The target is a macroglobulin domain-containing protein from Chloroflexota, possibly just one domain of it.

Target sequence: MDIFFTNPNDIPLPPNEVKIRALRAEPYPDKKRIRIYLEVTPFQKRPFGELVISDEDGIQVAIANIIEPMSNRIEVVLHIRKENPVGKYTLKATISFADEMEEGQRNAEKIVRPEFYTVDTMETSFEIVE

Starting minibinder: RYYETVIITYYFDERTGRLYAEAEYFYYDEYGRLIGYERYDVRIEELPEEYRERIEEAYRRRR

This is the structural model for those sequences.
């Protein structure tokens, strides 16, 4: 009976239609940990996600790869390990997919590197204060 | 049959000049129920080759 209660926003989408719905970063009071919430549209195929935090000088200070999540709602905690973490930061999320053949090609040896294609990106900012 | 989710986090510590990595593995049964969890520090050379390439690519994109 799931179809009678399915919200239209819960219908799994093919890779080229997957979008990021929300991206938030919330610093913990310890000025070291950042709680990240990433929500994407429901998906037919489990995606690859990348989260990158950059400081105000553009230096990448934390990165996460999210490989084939089961849920379209994802929480990750990243650590800022700067000596002085106070300041403004940019968080960028990227959602991508790889060719389906990669999963089944264990015996292919030539160019086995997956080709990833990005379907959406989103940025937000946050600040660590004294 | 089971499914696997991996979350790999890395950070560069400017005080030590070293890259730190942590991997979390989530294992699910065919019904999507969580049946296992592992977390450990990752030396980049010890990752499966396919994941190691992704890490190296991610760090090359440091702009």
């Amino acid at each position: 009976m799931d179809i009678f209660f399915t919200n239209p926003n819960d219908i799994p989408l093919p890779p080229n239609e997957v979008k990021i719905r929300a991206l938030r970063a919330e610093p913990y009071p310890d000025k070291k940990r950042i709680r990240i919430y990433l929500e994407v549209t429901p998906f037919q195929k489990r995606p690859f996600g990348e989260l990158v935090i950059s400081d105000e000088d553009g230096i990448q200070v934390a990165i996460a790869n999210i490989i084939e999540p089961m849920s379209n709602r994802i929480e990750v905690v990243l650590h800022i390990r700067k000596e002085n973490p106070v300041g403004k930061y940019t968080l960028k999320a990227t959602i991508s997919f790889a060719d389906e053949m990669e999963e089944g090609q264990r015996n292919a040896e030539k160019i086995v590197r997956p080709e990833f294609y990005t379907v959406d990106t989103m940025e937000t900012s946050f600040e660590i204060v004294e | 049959r089971y499914y696997e989710t991996v979350i790999i986090t890395y950070y560069f510590d400017e005080r030590t000049g070293r890259l730190y990595a942590e991997a979390e593995y989530f294992y699910y049964d065919e019904y999507g129920r969580l049946i296992g969890y592992e977390r450990y520090d990752v030396r980049i050379e010890e990752l499966p080759e396919e994941y190691r390439e992704r890490i190296e690519e991610a760090y090359r994109r440091r702009r």

All structures and outcomes here are computed predictions, and none has been checked by experiment.

The first mutant has tryptophan in place of the binder's Tyr11, a first-strand residue resting against target Arg81. It outperforms the start in silico and becomes the working design. The tryptophan keeps Arg81 and also reaches target His79, while binder Glu14 gains a salt bridge to target Lys82. The larger ring probably helps by covering more surface.

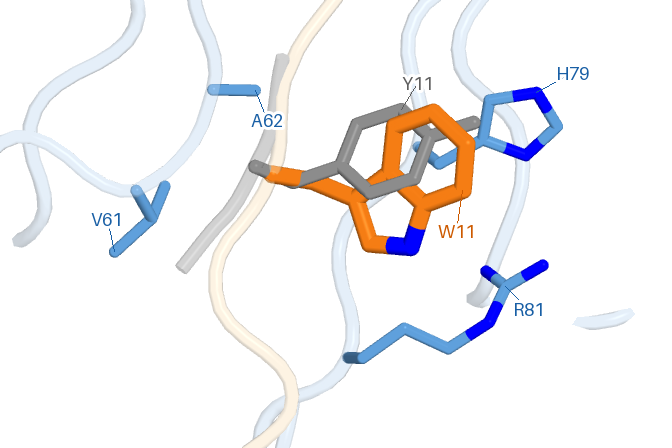
Tryptophan in place of Tyr11 near target His79 and Arg81, with the old side chain gray, the new one orange and target residues blue. These views use one predicted model apiece and draw its polar contacts as dashes; only those that persist from model to model count as bonds in the text.

Next come histidine in place of Tyr3, which lies against target Arg46 and Met70, and phenylalanine in place of Trp11, which touches target His79 and Arg81. The mutant is far inferior by the score. The smaller rings keep only Met70 and Arg81 respectively, and the binder shifts, losing a backbone hydrogen bond between its Glu14 and target Arg81. Either mutation could be responsible.

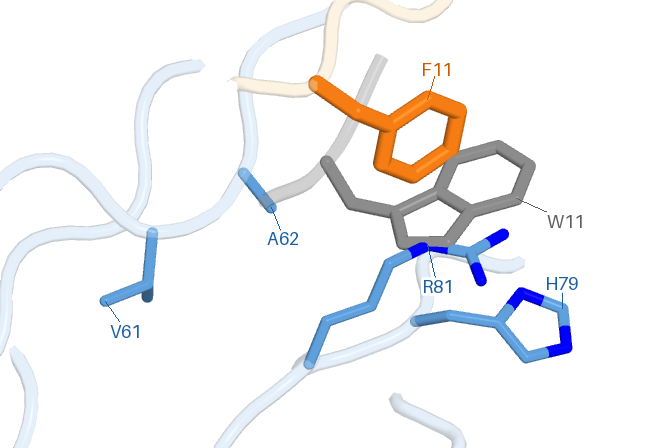
Phenylalanine in place of Trp11, with target His79 and Arg81.

Glutamate is tried in place of Thr9, a first-strand residue touching target Ala64 and Leu78. It underperforms badly in silico, with no reliable placement of the binder. A charge beside these nonpolar residues may be hard to accommodate in this particular design, but there are no trustworthy contacts to confirm that.

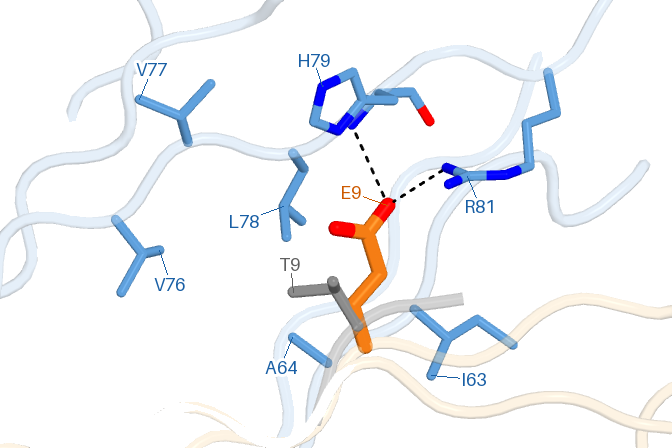
Glutamate in place of Thr9, with target Ala64, Leu78 and His79.

Another mutant pairs phenylalanine in place of Tyr3, the neighbor of target Arg46 and Met70, with tyrosine in place of Ile7, which touches target Val76. By the score, it is much inferior. Phe3 preserves both contacts, and Tyr7 adds target Ile66 and Ile74, but binder Trp11 loses target His79 and the salt bridge to target Lys82 disappears. Extra bulk at position 7 may disturb the fit farther along the strand, though it is not tested alone.

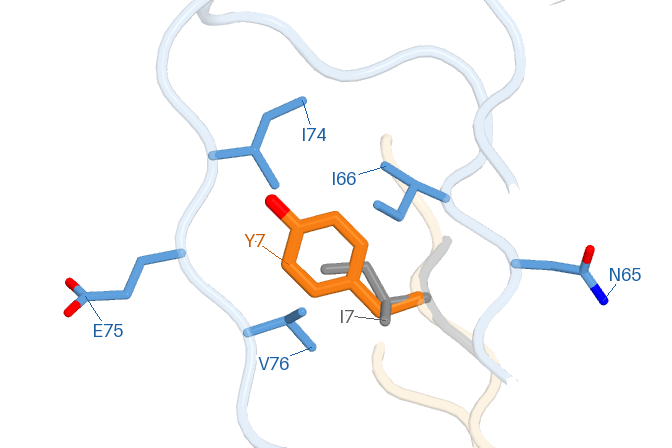
Tyrosine in place of Ile7, with target Ile66, Ile74 and Val76.

Aspartate in place of Glu4 is combined with tyrosine in place of Glu14. The backbone of Glu4 hydrogen-bonds to target Arg46, while Glu14, in a loop, bonds to the backbone of target Arg81 and Glu83 and forms the salt bridge with Lys82. This mutant underperforms severely in silico and cannot be docked with confidence. Losing the loop's charge pair is one possible cause.

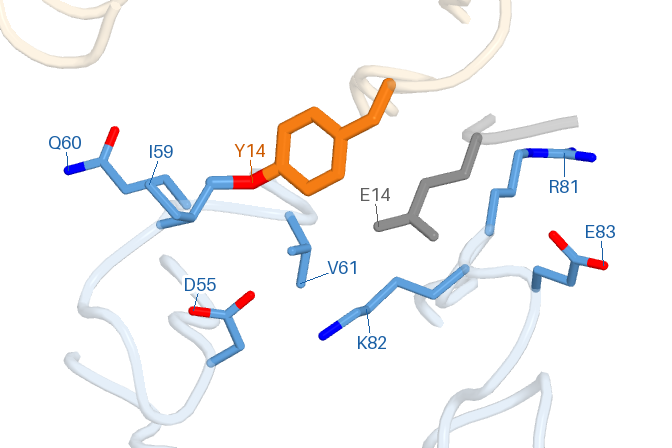
Tyrosine in place of Glu14, with target Arg81, Lys82 and Glu83.

In the binder's helix, valine goes in place of Ile55, which only grazes target Ile63, and serine in place of Ala58, which touches target Gln60. The pair is superior by the score, and both mutations join Trp11 in the working design. Val55 has no lasting target contact, but Ser58 hydrogen-bonds to target Glu50. The binder also shifts: its Tyr51 meets target Ile67 and its Arg54 meets Phe48 and Ile67, while Trp11 leaves target His79 and the loop loses contacts with target Arg81. A better-seated helix seems to outweigh those losses, though neither mutation can take sole credit.

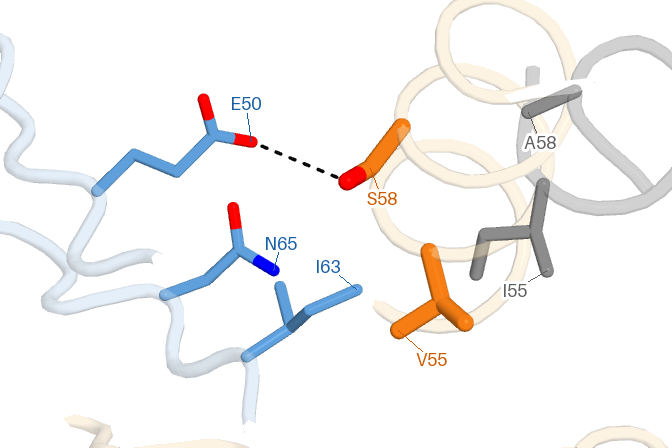
Serine in place of Ala58 and valine in place of Ile55, with the old binder overlaid on the new pose near target Glu50, Ile63 and Asn65.

The next mutant carries aspartate in place of Thr5 and arginine in place of Tyr10. Thr5 touches target Glu68 and Pro69 and hydrogen-bonds to the Glu68 backbone; Tyr10 lies against target Ile63 and pairs with it backbone to backbone. The result is far inferior by the score, and no dependable pose emerges. Both mutations put charges into the strand that pairs with the target, and either might unsettle it.

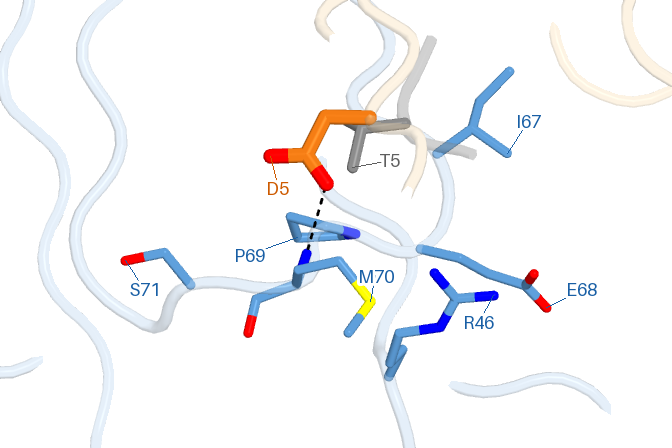
Aspartate in place of Thr5, with target Glu68, Pro69 and Met70.

Lysine in place of Thr5, beside target Glu68 and Pro69, is then tested with tyrosine in place of Ile8, whose backbone bonds to that of target Asn65. In silico, the mutant underperforms by a wide margin, and its position on the target is uncertain. Threonine and isoleucine both branch close to the backbone, which favors strands, so replacing both may destabilize the pairing.

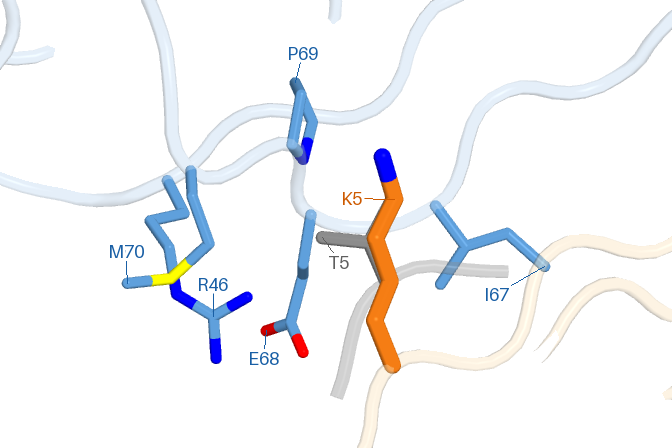
Lysine in place of Thr5, overlaid on the earlier pose near target Glu68 and Pro69.

Isoleucine in place of Tyr3 and aspartate in place of Tyr10 change the residues covering target Arg46 and Met70 at one end of the strand and Ile63 at the other. This mutant is greatly inferior by the score. Ile3 retains only Met70, Asp10 merely brushes Ile63 and Asn65, and binder Arg62 loses its salt bridge to target Glu50. A short, charged side chain is probably a poor partner for the nonpolar Ile63, though the lost Arg46 contact may matter too.

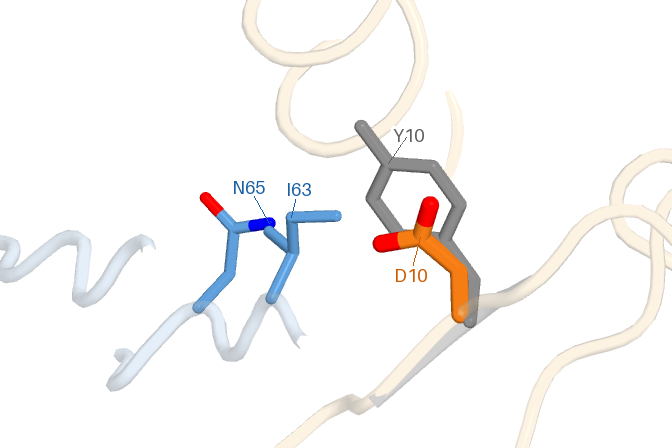
Aspartate in place of Tyr10, with target Ile63 and Asn65.

Two acids are introduced together: aspartate in place of Tyr3, next to target Arg46 and Met70, and glutamate in place of Thr5, next to target Glu68 and Pro69. The mutant underperforms in silico. Yet Asp3 keeps its neighbors and forms a salt bridge with Arg46, and Glu5 keeps its own while hydrogen-bonding to the backbone of Met70 instead of Glu68. The contacts do not explain the decline, although added negative charge near Glu68 could contribute.

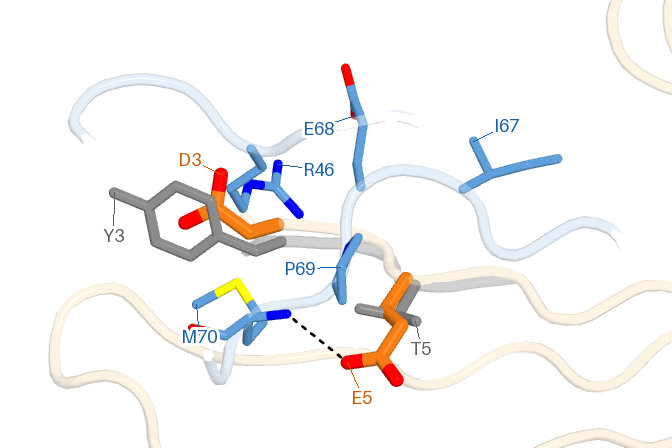
Aspartate in place of Tyr3 and glutamate in place of Thr5, with target Arg46, Glu68, Pro69 and Met70.

Glutamate in place of Thr9, which now touches target Ala64, returns alongside tyrosine in place of the binder's Glu50, a helix residue with no stable target contact. This mutant outperforms the working design in silico, and both mutations are carried forward. Glu9 lies against target Leu78 and hydrogen-bonds to the backbone and side chain of His79. Tyr50 packs against target Phe48 and hydrogen-bonds to Glu68, so an aromatic ring with a polar tip seems well suited there. Glu9 fared badly before, so its effect apparently depends on the tyrosine, the earlier helix mutations, or both.

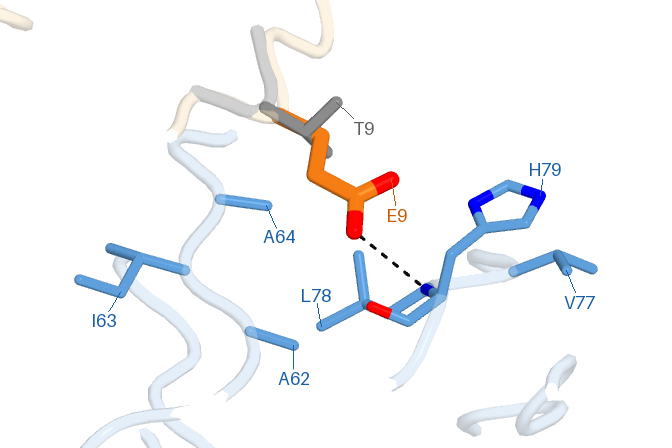
Glutamate in place of Thr9, with target Ala64, Leu78 and His79.

Glycine in place of Glu9, the partner of target Leu78 and His79, comes with arginine in place of Tyr28, a second-strand residue touching target Met70. The score rates this mutant far inferior. Gly9 has only a faint contact with target Ile63, Arg28 only skims target Ser71 and Arg73, and binder Tyr3 loses target Arg46. Both positions give up their packing, and glycine's flexibility may also loosen the strand.

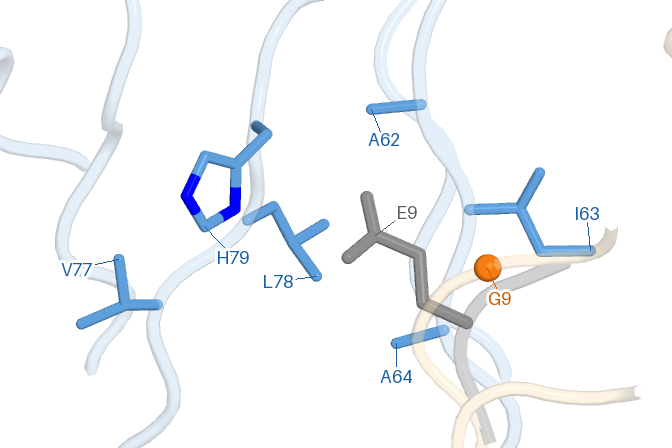
Glycine in place of Glu9, with target Ile63, Leu78 and His79.

Phenylalanine in place of Tyr3, against target Arg46 and Met70, is paired with arginine in place of Glu22, a second-strand residue that hardly reaches target His79. The mutant is about level by the score, so the working design stays. Phe3 holds both contacts and Arg22 adds a hydrogen bond to His79. That bond may bring little because exposed polar groups already bond well with water.

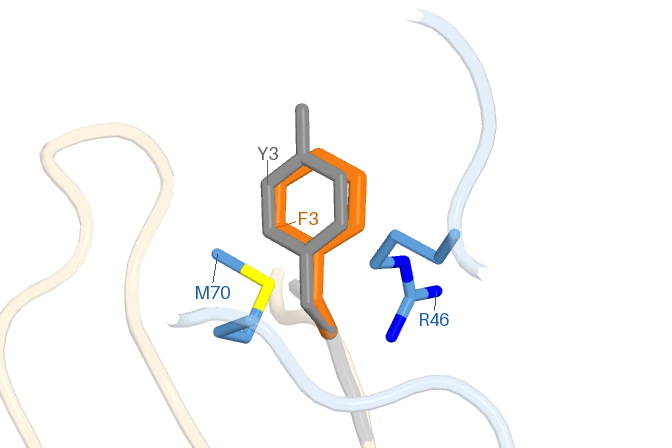
Phenylalanine in place of Tyr3, with target Arg46 and Met70.

A further mutant has glutamine in place of Glu9, at target Leu78 and His79, and histidine in place of Arg54, which lies on target Phe48, Ile67 and Phe116. In silico, it roughly matches the working design and is not kept. Gln9 still touches Leu78 and hydrogen-bonds to the backbone of target Val77 and His79, while His54 keeps the arginine's partners. Packing and hydrogen bonding therefore seem to matter more than charge at these positions.

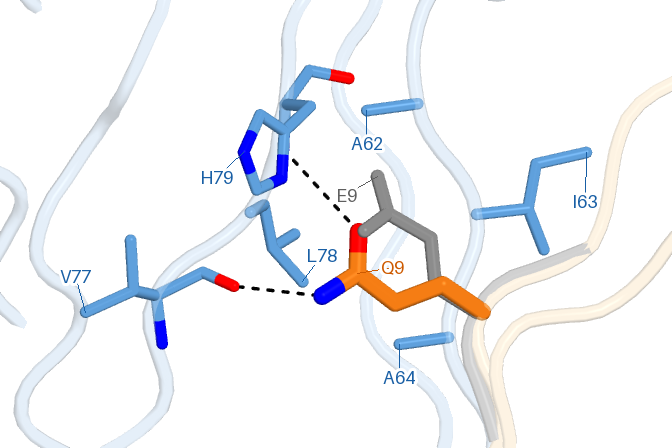
Glutamine in place of Glu9, with target Val77, Leu78 and His79.

Near the end of the helix, glutamate goes in place of Arg61, which makes only glancing contact with target Glu50. The score is essentially unchanged, and the arginine stays. Glu61 brings a like charge near that target glutamate, and binder Arg54 picks up target Asn65. This peripheral position is probably exposed enough for water to soften the repulsion.

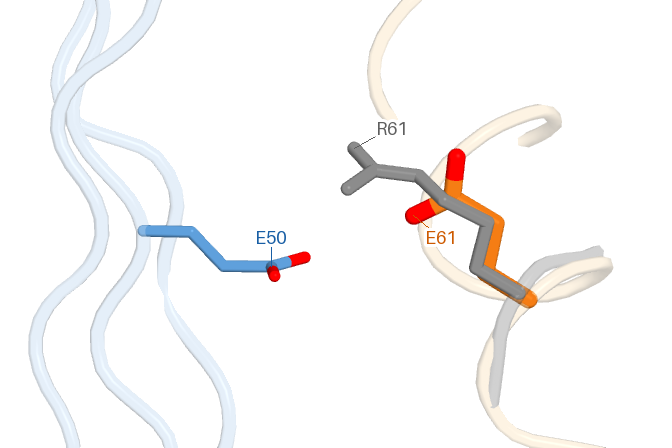
Glutamate in place of Arg61, with target Glu50.

Tryptophan in place of Tyr28 changes the second-strand ring that rests on target Met70. The mutant ties with the working design in silico and is set aside. Trp28 touches the same methionine and finds no new partner, suggesting that tyrosine already covers the useful surface.

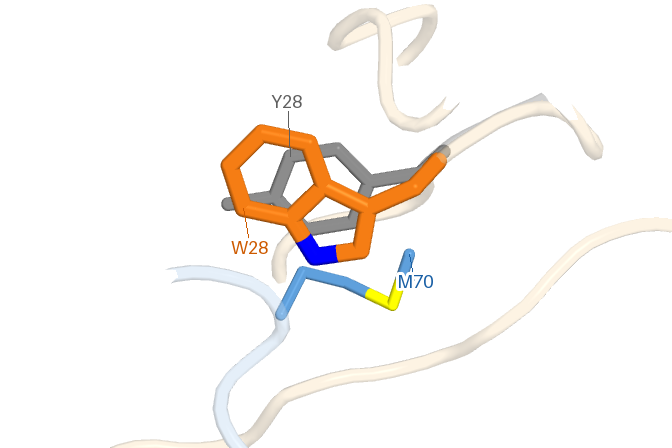
Tryptophan in place of Tyr28, with target Met70.

Tyrosine in place of Trp11, which now touches only target Arg81, restores the starting residue. By the score the two are comparable, and tryptophan is retained. Tyr11 makes the same contact. Tryptophan's early advantage may have depended on reaching target His79, a contact lost when the binder shifted.

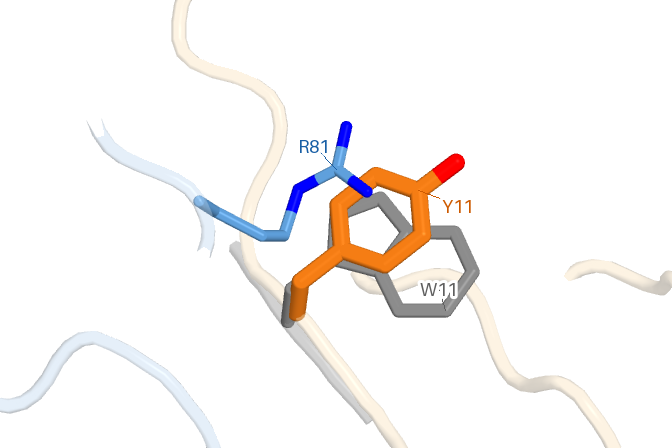
Tyrosine in place of Trp11, with target Arg81.

Phenylalanine in place of Tyr3, the residue on target Arg46 and Met70, is also tested alone. It performs about equally in silico, and tyrosine remains. Both contacts survive, so the hydroxyl appears dispensable. This points to Tyr7 as the likelier problem in the earlier double mutant, although the background has since changed.

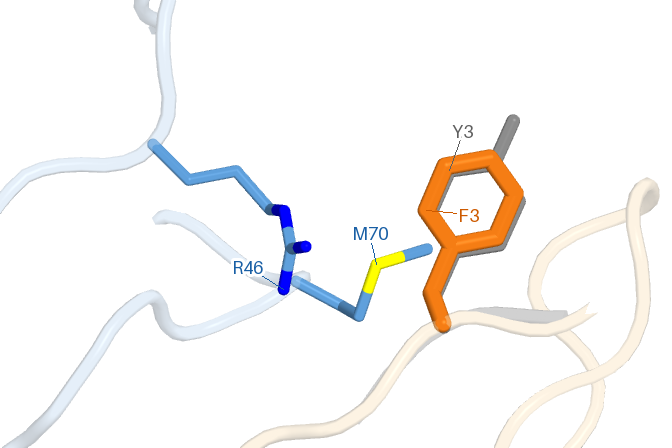
Phenylalanine in place of Tyr3, with target Arg46 and Met70.

Phenylalanine in place of Glu9, which touches target Leu78 and bonds to His79, is joined by aspartate in place of Gly32, a loop residue just within reach of target Met70. The mutant is inferior by the score. Phe9 packs against target Ala64, Val76 and Leu78 but makes no hydrogen bond to His79, and Asp32 remains marginal. Nonpolar contact may not compensate for the lost bonds, or the loop may need glycine's flexibility.

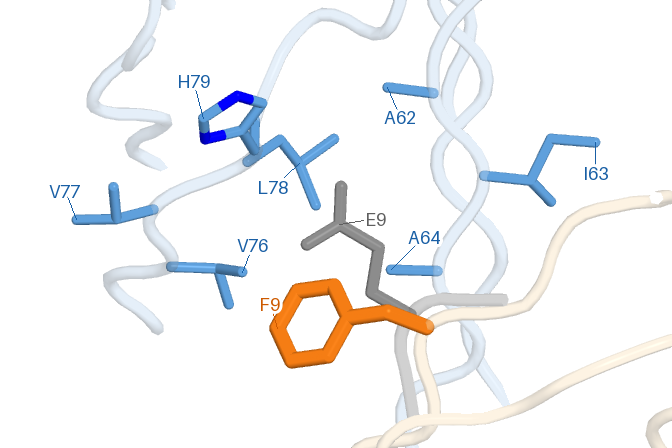
Phenylalanine in place of Glu9, with target Ala64, Val76, Leu78 and His79.

The best design is thus the working design with Glu9, Trp11, Tyr50, Val55 and Ser58. It is far superior to the start by the score, and its interface is predicted with confidence.

Final sequence: RYYETVIIEYWFDERTGRLYAEAEYFYYDEYGRLIGYERYDVRIEELPEYYRERVEESYRRRR

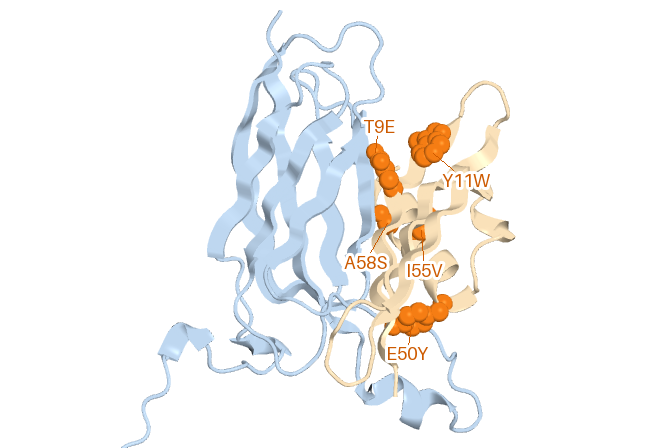
The final complex, with the target pale blue, the binder pale orange and side chains that differ from the start shown as orange spheres.

Against this target, the predictions favor a binder strand whose backbone pairs with target Ile63, Asn65 and Ile67, through binder positions 10, 8 and 6. Along it, they favor tyrosine or phenylalanine at 3 for target Arg46 and Met70, threonine at 5 for Glu68 and Pro69, isoleucine at 7 for Val76, tyrosine at 10 for Ile63, and tryptophan or tyrosine at 11 for Arg81. With the helix mutations present, position 9 suits glutamate or glutamine, which can lie on target Leu78 while bonding to His79. Tyrosine or tryptophan at 28 further covers target Met70.

From the helix, the predictions favor tyrosines at 50 and 51 and arginine or histidine at 54 over the target's nonpolar Phe48, Ile67 and Phe116. Binder Ser58 and Arg62 supply polar partners for target Glu50.

They disfavor designs with charges at binder positions 5 or 10, bulky rings at 7 or 8, glycine or phenylalanine at 9, or smaller side chains than phenylalanine at 3. These warnings come from paired mutations, so each is tentative, and a mutation that scores poorly in one background can deserve another look in the next.